# Designing a minibinder against YbeY

The site on endoribonuclease YbeY from Caldithrix abyssi poses a problem of mixed chemistry. Glutamates lie among tyrosines and aliphatic side chains, across strands, loops and a helix. A binder has to cover the nonpolar surface while accommodating charges that are costly to take out of water.

Target sequence: MEISLHNESGRPGPEERPSRKLVEDVCRALKLEMLSCAIILTDDAYIRSLHKTYFNDPDTTDVITFDLGEEGIEGEIYICIDQAERQARQFGVSTLNEIRRLIIHGLLHLAGYDDRKEADRAEMKRMENGLYEKTKAW

Starting binder, 76 residues: MSISEMKVKLRILLVKIALEMEKGNSEKVEEAMEEFEEVIEEFEEYISKDKRKAKKYKKFIEENKEIYENLKAKHQ

The predicted pose of the binder on its target:
């Protein structure tokens, strides 16, 4: 599995080695066969531009995922550091640990979990919380 | 560059082009467009060697090239 980290945010983010370890551990726990995973750290302007460019929708969000979806997963997880920081303050955790949670959230989407319906959202949240507690804190 | 790195780079560059156009930074727009053209050429050469690869990435290439041409037209 090829794992890469790209920082387009202009701000400090997680280190590559801990990020690689997280993706490997979560994929193992989910039995998720992933060919590649790219994590792209962004800011508010970047993720708004991404959302507008690819979805023709100016909504902001904390994470966007892409998957080719053919013969195994080739995933891209875009994370907004500005939004992660706001959420970290709200939840009383470090920004790095909120980014860790968002990476887990993106991996769950790539694994086929869905958060559009209330019942699905509750299950996805339980999985996310479990993986967050099981993996090494940052 | 691996195929995964090229895919990610192309998407990153398109977002950068769109973002810098909104800021009015023409020099950065043109620099990113030049880099996009280099990467897309390398990507297309890579997949031209294998019909299965060409089929696998056809939709990805078509979508991103269409976005690029639209941005290029707006920039001019």
């Amino acid at each position: 599995m090829e794992i890469s980290l790209h920082n387009e945010s202009g701000r400090p983010g997680p280190e590559e080695r801990p990020s690689r370890k997280l993706v490997e551990d979560v994929c193992r726990a989910l039995k998720l066969e992933m060919l590649s995973c790219a994590i792209i750290l962004t800011d508010d302007a970047y993720i708004r531009s991404l959302h507008k460019t690819y979805f023709n929708d100016p909504d902001t969000t904390d994470v966007i995922t892409f998957d080719l979806g053919e013969e195994g997963i080739e995933g891209e997880i875009y994370i907004c550091i500005d939004q992660a920081e706001r959420q970290a303050r709200q939840f009383g955790v470090s920004t790095l640990n909120e980014i860790r949670r968002l990476i887990i959230h993106g991996l769950l989407h790539l694994a086929g979990y869905d958060d559009r319906k209330e019942a699905d959202r509750a299950e996805m949240k339980r999985m996310e919380n479990g993986l967050y507690e099981k993996t090494k804190a940052w | 560059m691996s195929i995964s790195e090229m895919k990610v780079k192309l998407r990153i560059l398109l977002v950068k082009i769109a973002l810098e156009m909104e800021k009015g930074n023409s020099e950065k727009v043109e620099e990113a467009m030049e880099e996009f053209e280099e990467v897309i050429e390398e990507f297309e050469e890579y997949i031209s060697k294998d019909k299965r690869k060409a089929k696998k990435y056809k939709k990805f290439i078509e979508e991103n090239k269409e976005i690029y041409e639209n941005l290029k037209a707006k920039h001019q």

Every structure and binding outcome here is computed, and none has been measured. The binder presents its first helix to the site, with additional contacts from its third. Each variant is built on the best design so far, the incumbent, and compared with it. All swaps are in the binder.

## K7R and E63M

K7, on the first helix, rests against the target's L68 and forms a salt bridge with its E74. E63, on the third, has no lasting contact. In silico, the two swaps should leave affinity about the same, so the starting design stays. R7 adds a bridge to the target's E76 and M63 meets its Y54, but binder S4 and R11 each lose a contact, which may cancel the gains.

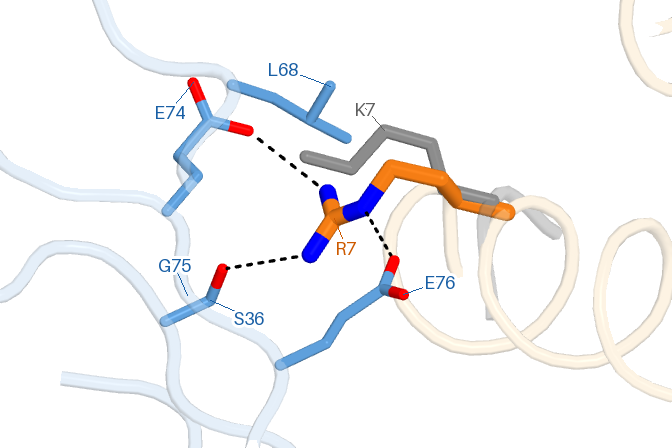
K7R near the target's L68, E74 and E76, with the old side chain gray, the new one orange and target residues blue. Each close-up shows one of several predicted models, with close polar atoms joined by dashes; a bond that most other predictions lack is treated as absent in the text.

## L14W and E63D

L14, on the first helix, only grazes the target's Y54, and E63 has no steady partner. When the swaps are modeled, the complex is destabilized. W14 lies against the target's T53 and Y54, while D63 stays unengaged. Binder K56 and Y57 lose their links to the target's E74, so accommodating the large ring may cost more than it returns.

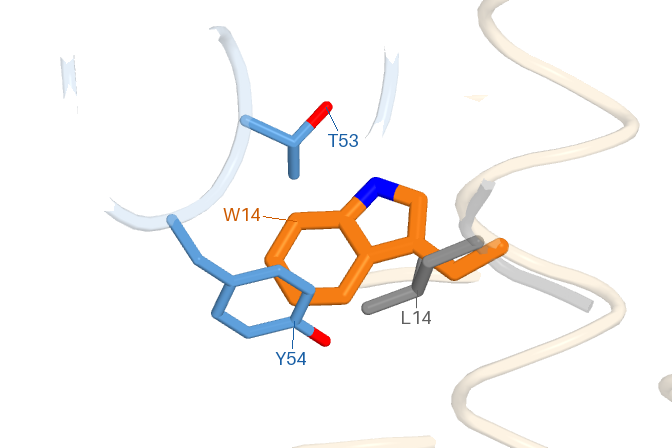
L14W beside the target's T53 and Y54.

## S4F and K16R

S4, early in the first helix, hydrogen-bonds to the target's E2 and S36. K16, further along, makes no sustained contact. Following these swaps, predicted binding is greatly enhanced, and the variant becomes the incumbent.

F4 spreads across the target's E2, S36, C37, A38, L68 and E74, and R16 forms a salt bridge with its E8. The ring probably buries strand surface that serine leaves open, while arginine reaches a loop carboxylate. Either or both could outweigh the polar contacts that the third helix loses.

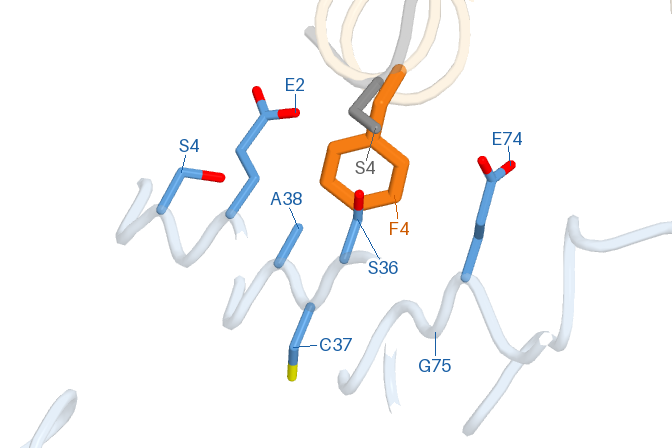
S4F among the target's E2, S36, C37, A38 and E74.

## R16Y and I67F

R16 pairs with the target's E8, and I67, on the third helix, leans on its Y54. This variant should bind far less tightly than the incumbent. No reliable bound arrangement emerges, so there are no new contacts to interpret. Tyrosine cannot supply the salt bridge, but the effect of F67 remains unknown.

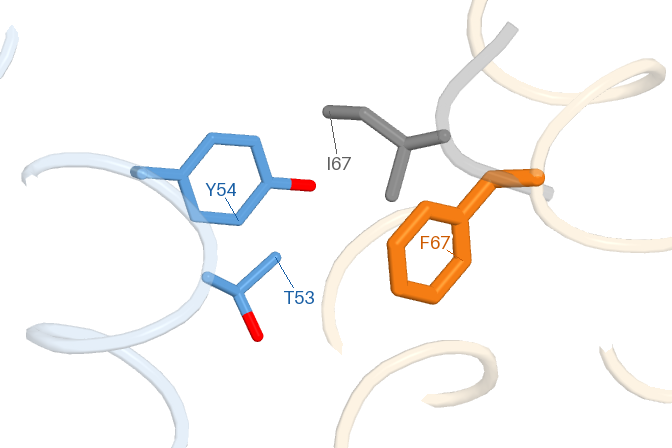
I67F with the target's T53 and Y54.

## R11E and F60I

R11, midway along the first helix, lies against the target's Y54, F66 and Y78 and forms a salt bridge with its E76. F60, on the third, brushes the target's L68. The modeled interaction loses a great deal of strength against the incumbent.

E11 keeps contact with the target's Y54 and hydrogen-bonds to its Y78, but puts a negative charge next to its E76. Turning attraction into repulsion is the likeliest cause, although I60 also loses touch with the target.

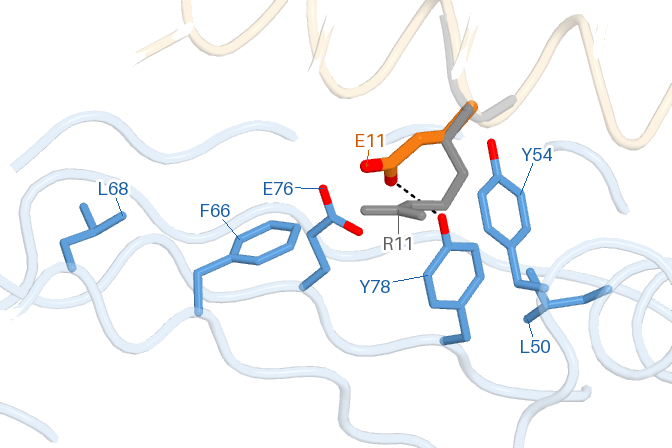
R11E among the target's Y54, F66, E76 and Y78.

## I12R and E62D

I12, on the first helix, contacts the target's H6, E8 and I40 and makes a backbone hydrogen bond with its Y46. E62, on the third, has no regular partner. Judged against the incumbent, the pair confers improved predicted binding, and both swaps are carried forward.

R12 keeps the backbone bond and still covers the target's H6 and I40, adding a hydrogen bond to H6 and a salt bridge to E8. Arginine's nonpolar stem and charged tip seem to suit this mixed patch. D62 remains unengaged, making R12 the more plausible contributor.

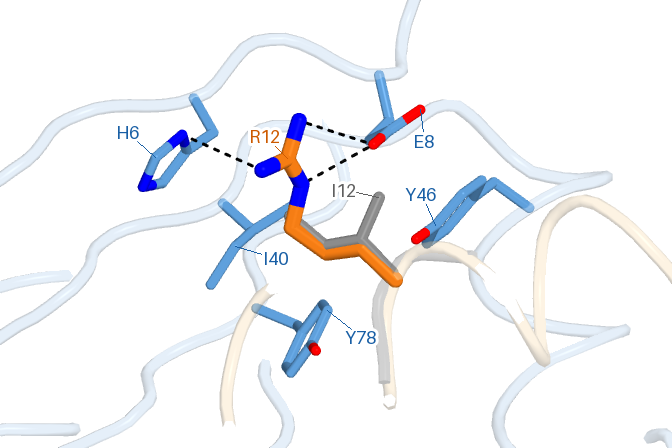
I12R near the target's H6, E8, I40 and Y46.

## S2K and N64M

S2, in the binder's opening loop, hydrogen-bonds to the target's E2, and N64, on the third helix, to its Y54. In silico, these swaps should lower affinity. K2 forms a salt bridge with the same glutamate, and M64 makes nonpolar contact with the same tyrosine. Both partners are retained, so the contacts do not clearly explain the decline.

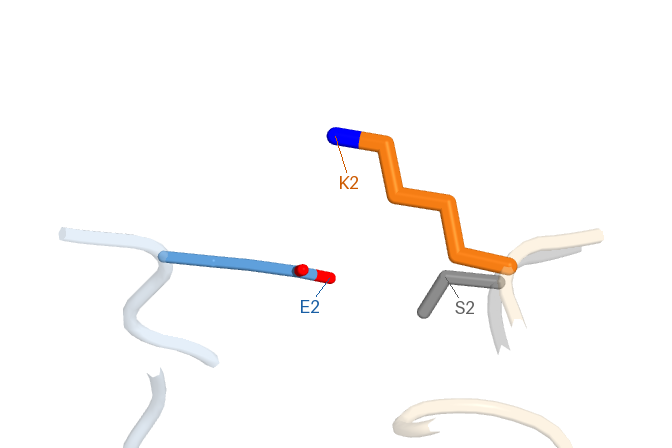
S2K beside the target's E2.

## R12Y and I67L

R12 engages the target's H6, E8, I40 and Y46, while I67 sits against its Y54. When this pair is modeled, the complex is strongly destabilized. Y12 hydrogen-bonds to the target's E8 but leaves its H6 and I40, and L67 scarcely reaches its Y54. Binder R16 also loses its salt bridge, leaving the target's E8 without either positive partner, a plausible part of the cost.

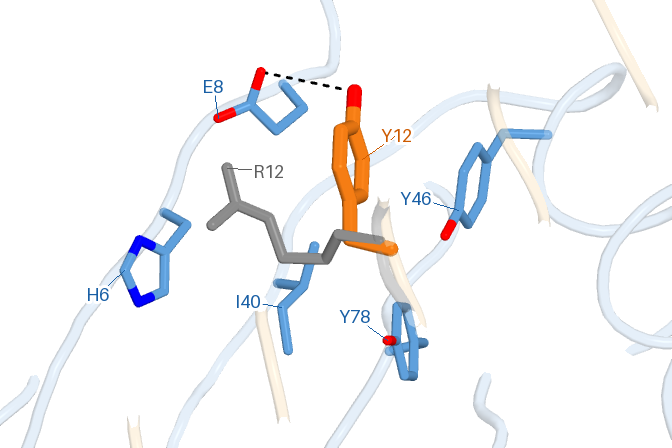
R12Y with the target's H6, E8, I40 and Y46.

## E5N and V15Y

On the first helix, E5 sits close to the like-charged E2 of the target, and V15 nestles among the target's Y46, S49 and L50. Following the swaps, predicted binding is sharply reduced. The complex cannot be placed with confidence. Tyrosine may be too large for valine's space, but N5 cannot be cleared of blame.

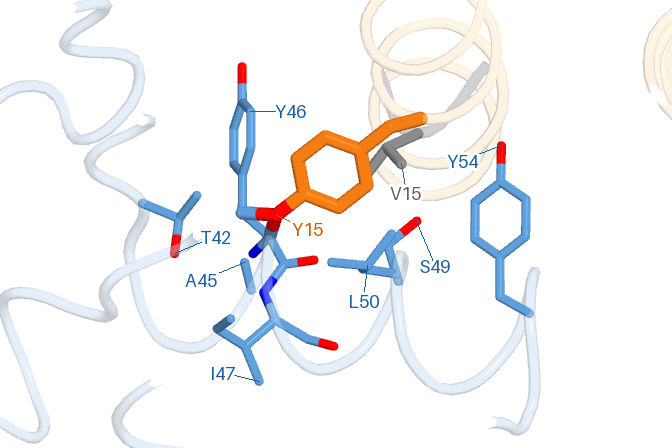
V15Y amid the target's Y46, S49, L50 and Y54.

## K7Y and L19F

K7 now contacts the target's L68 and hydrogen-bonds to its backbone. L19, on the first helix, covers the target's helical A45, Y46 and S49. This variant should bind about as well as the incumbent, which stays. Y7 keeps touching the target's L68 and hydrogen-bonds to its E76, while F19 retains A45 and Y46 but leaves S49. The rings appear to trade contacts without net benefit.

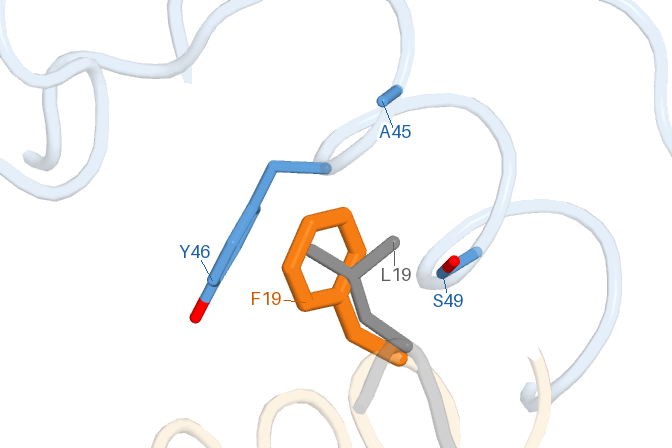
L19F against the target's A45, Y46 and S49.

## F4R and R12I

F4 covers the target's S36 to A38, L68, E74 and G75, and R12 makes polar bonds with its H6 and E8. The predicted interaction loses much of the incumbent's strength. R4 forms a salt bridge with the target's E74 but abandons most of the ring's footprint, and I12 gives up arginine's side-chain bonds. Both losses probably matter, and the new charge pair does not compensate.

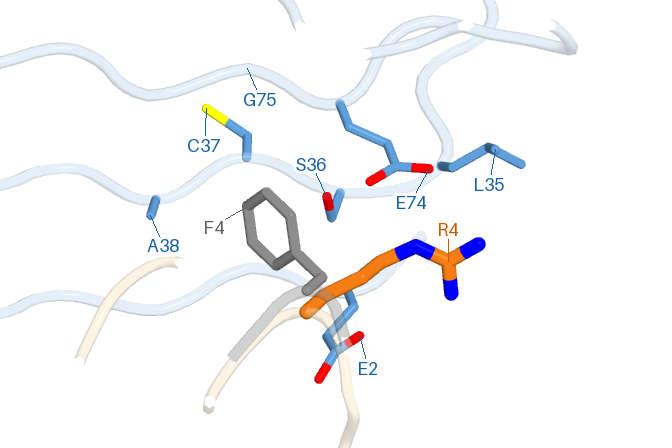
F4R near the target's S36, C37, A38 and E74.

## E5Q and Y57N

E5 still faces the target's E2, and Y57, on the third helix, only skims its E70. Judged against the incumbent, these swaps confer improved binding in the model, and both are kept.

Q5 stays against the target's E2 and now hydrogen-bonds to it. An amide preserves glutamate's reach while replacing repulsion with a hydrogen-bond donor, which plausibly explains the gain. N57 makes no persistent contact, though an indirect contribution is possible.

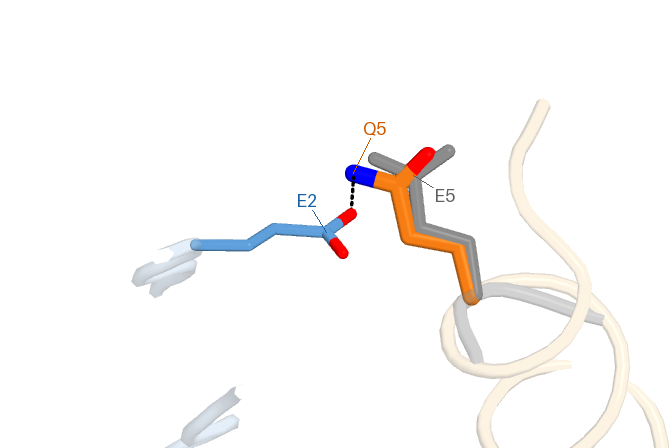
E5Q beside the target's E2.

## R12D and R16P

Both arginines form salt bridges with the target's E8, and R12 also contacts its H6 and I40, and R16 its Y46. In silico, the swaps should lower affinity severely. The prediction gives no trustworthy binding geometry. Aspartate would bring like charge toward the target's E8, and proline tends to disrupt a helix, so either could be responsible.

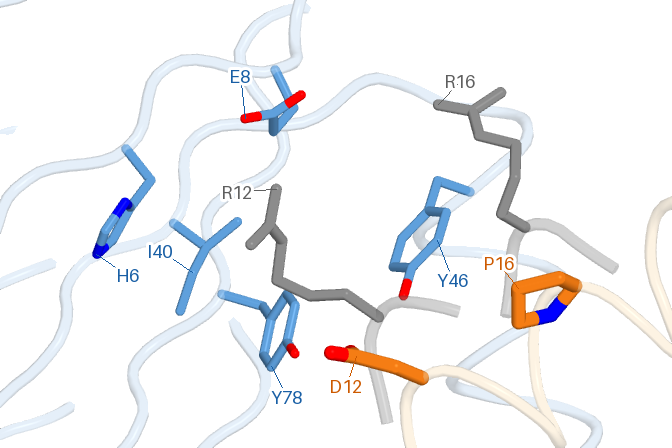
R12D and R16P, shown with the target's H6, E8, I40 and Y46.

## V8Q and K56V

V8, on the first helix, fits against the target's A38, I40 and E76. K56, on the third, touches the target's E70 and forms a salt bridge with its E71. When the swaps are modeled, the complex is markedly destabilized. Q8 loses the target's I40, as does binder R12, and V56 touches only the target's E70. A polar amide probably suits this largely nonpolar spot poorly, though the missing salt bridge may also count.

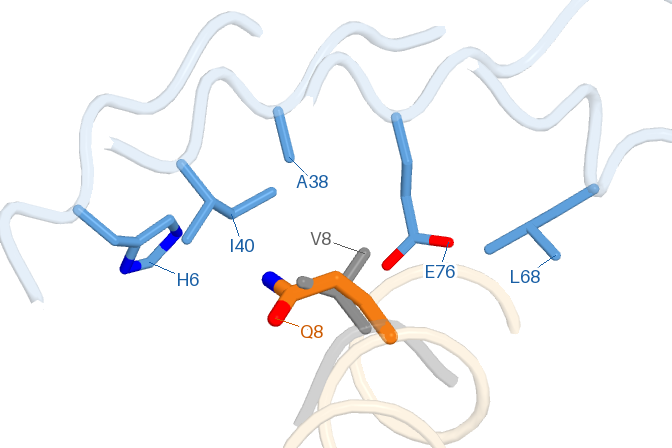
V8Q among the target's A38, I40 and E76.

## F4Y and V8W

F4 and V8 occupy neighboring turns, together covering the target's S36 to A38, I40, L68 and E74 to E76. Following these swaps, computed binding is greatly reduced. Y4 hydrogen-bonds to the target's E74 but leaves its C37, A38, L68 and G75, while W8 sits against its H6 and I40. Binder S2 and Q5 both release the target's E2. Added bulk may displace this end of the helix, though tyrosine's own effect is not isolated.

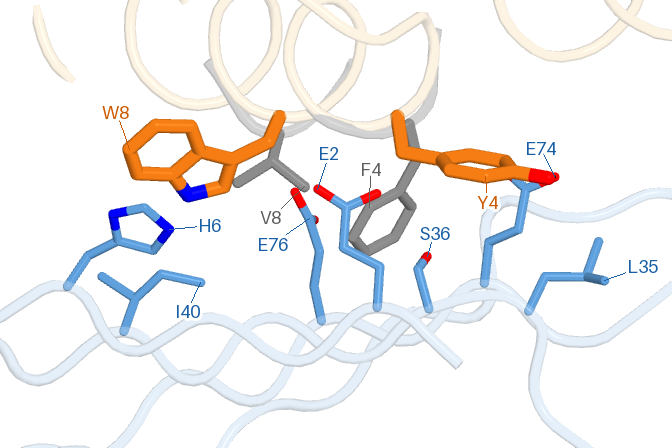
F4Y and V8W, shown with the target's E2, H6, S36, I40 and E74.

## R12N and L19K

R12 spans the target's H6, E8 and I40, and L19 lies along its A45, Y46 and S49. This variant should bind much less tightly than the incumbent. N12 hydrogen-bonds to the target's Y46 and Y78 instead, while K19 gains a salt bridge to its D43 but loses its S49. Asparagine lacks arginine's length and charge, and the new polar bonds seem a poor exchange.

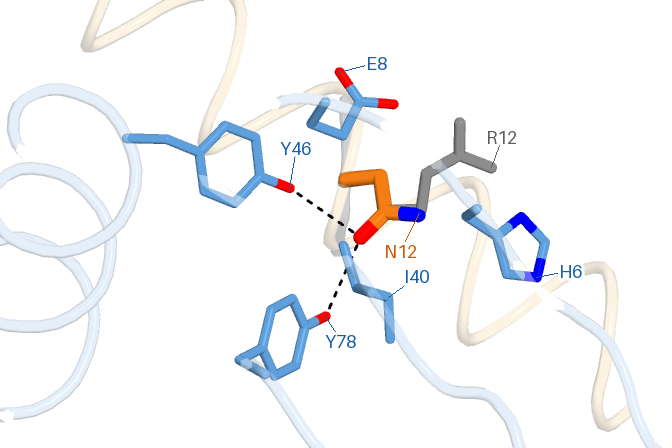
R12N with the target's H6, E8, Y46 and Y78.

## S2N and V15I

S2 hydrogen-bonds to the target's E2, and V15 contacts its Y46, S49 and L50. The modeled interaction keeps roughly the strength of the incumbent, and neither swap is adopted. N2 preserves the hydrogen bond. I15 extends to the target's Y78, while binder V8 loses the target's I40. There appears to be room for an extra carbon, without a clear reward.

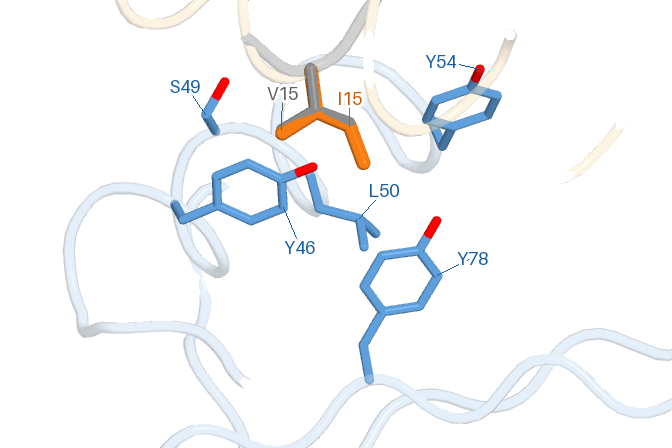
V15I among the target's Y46, S49, L50 and Y78.

## F4A and K7T

F4 covers the target's strand surface around S36 to A38, and K7 holds its L68 through side-chain contact and a hydrogen bond. Judged against the incumbent, the pair confers greatly diminished predicted binding. A4 hardly reaches the target's E2 and S36, and T7 only brushes its L68 and E76. Binder K56 also leaves the target's E70 and E71. Shortening both side chains probably leaves too much surface uncovered.

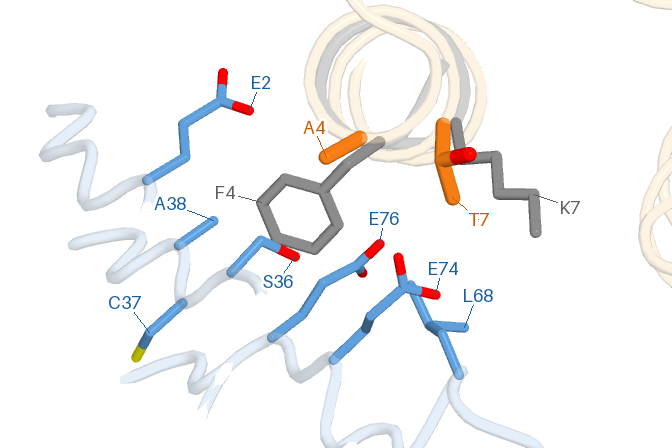
F4A and K7T, shown with the target's S36, A38, L68 and E76.

## A18K and L19F

A18, on the first helix, lightly touches the target's S49 and T53, and L19 covers its A45, Y46 and S49. In silico, these swaps should lower affinity. K18 lies against the target's S49 and K52, while F19 again leaves S49. Since F19 is tolerated alongside Y7, suspicion falls on K18 and its positive charge near the target's K52, although the different partner swaps prevent a firm assignment.

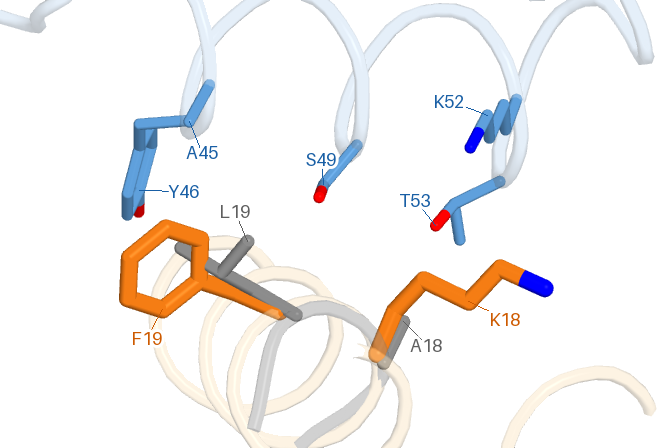
L19F and A18K, shown with the target's A45, Y46, S49 and K52.

## The resulting design

The best design is the E5Q and Y57N variant, which also carries S4F, K16R, I12R and E62D. It is predicted to bind far better than the start, with a confidently modeled interface.

Final sequence: MSIFQMKVKLRRLLVRIALEMEKGNSEKVEEAMEEFEEVIEEFEEYISKDKRKAKKNKKFIDENKEIYENLKAKHQ

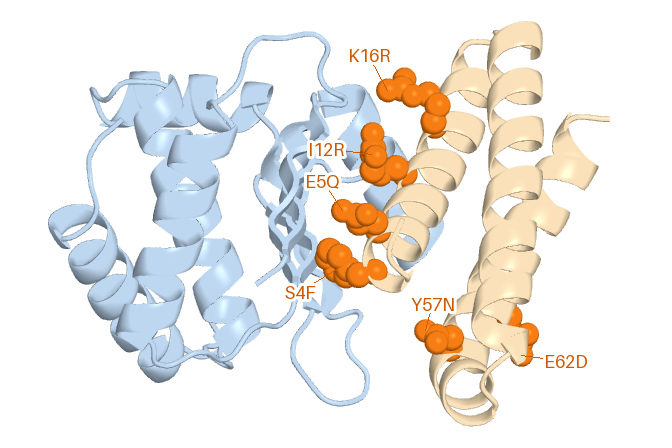
The final complex, with the target pale blue, the binder pale orange and side chains that differ from the start as orange spheres.

## What this target wants

The predictions favor an interface carried by the binder's first helix, although paired swaps make each positional preference an inference. They favor phenylalanine at binder position 4, over the target's S36 to A38, and compact nonpolar residues at 8 and 15, with valine or isoleucine serving at 15. Leucine at 19 covers the target's helix, and phenylalanine there brings no evident gain.

Around the acidic residues, they favor arginine at binder position 11 for the target's E76, arginines at 12 and 16 for its E8, and neutral hydrogen-bond donors at 2 and 5 for its E2, with glutamine at 5. Position 7 accepts lysine, arginine or tyrosine against the target's L68. Supporting contacts come from binder E22 and K56, paired with the target's K52 and E71, and from binder N64 and I67 at its Y54.

The predictions argue against like charges facing each other, large rings at binder positions 8, 14 and 15, a polar residue at 8, and giving up the ring at 4 or the arginines at 11, 12 and 16. They do not favor a new salt bridge that comes at the expense of a close nonpolar fit.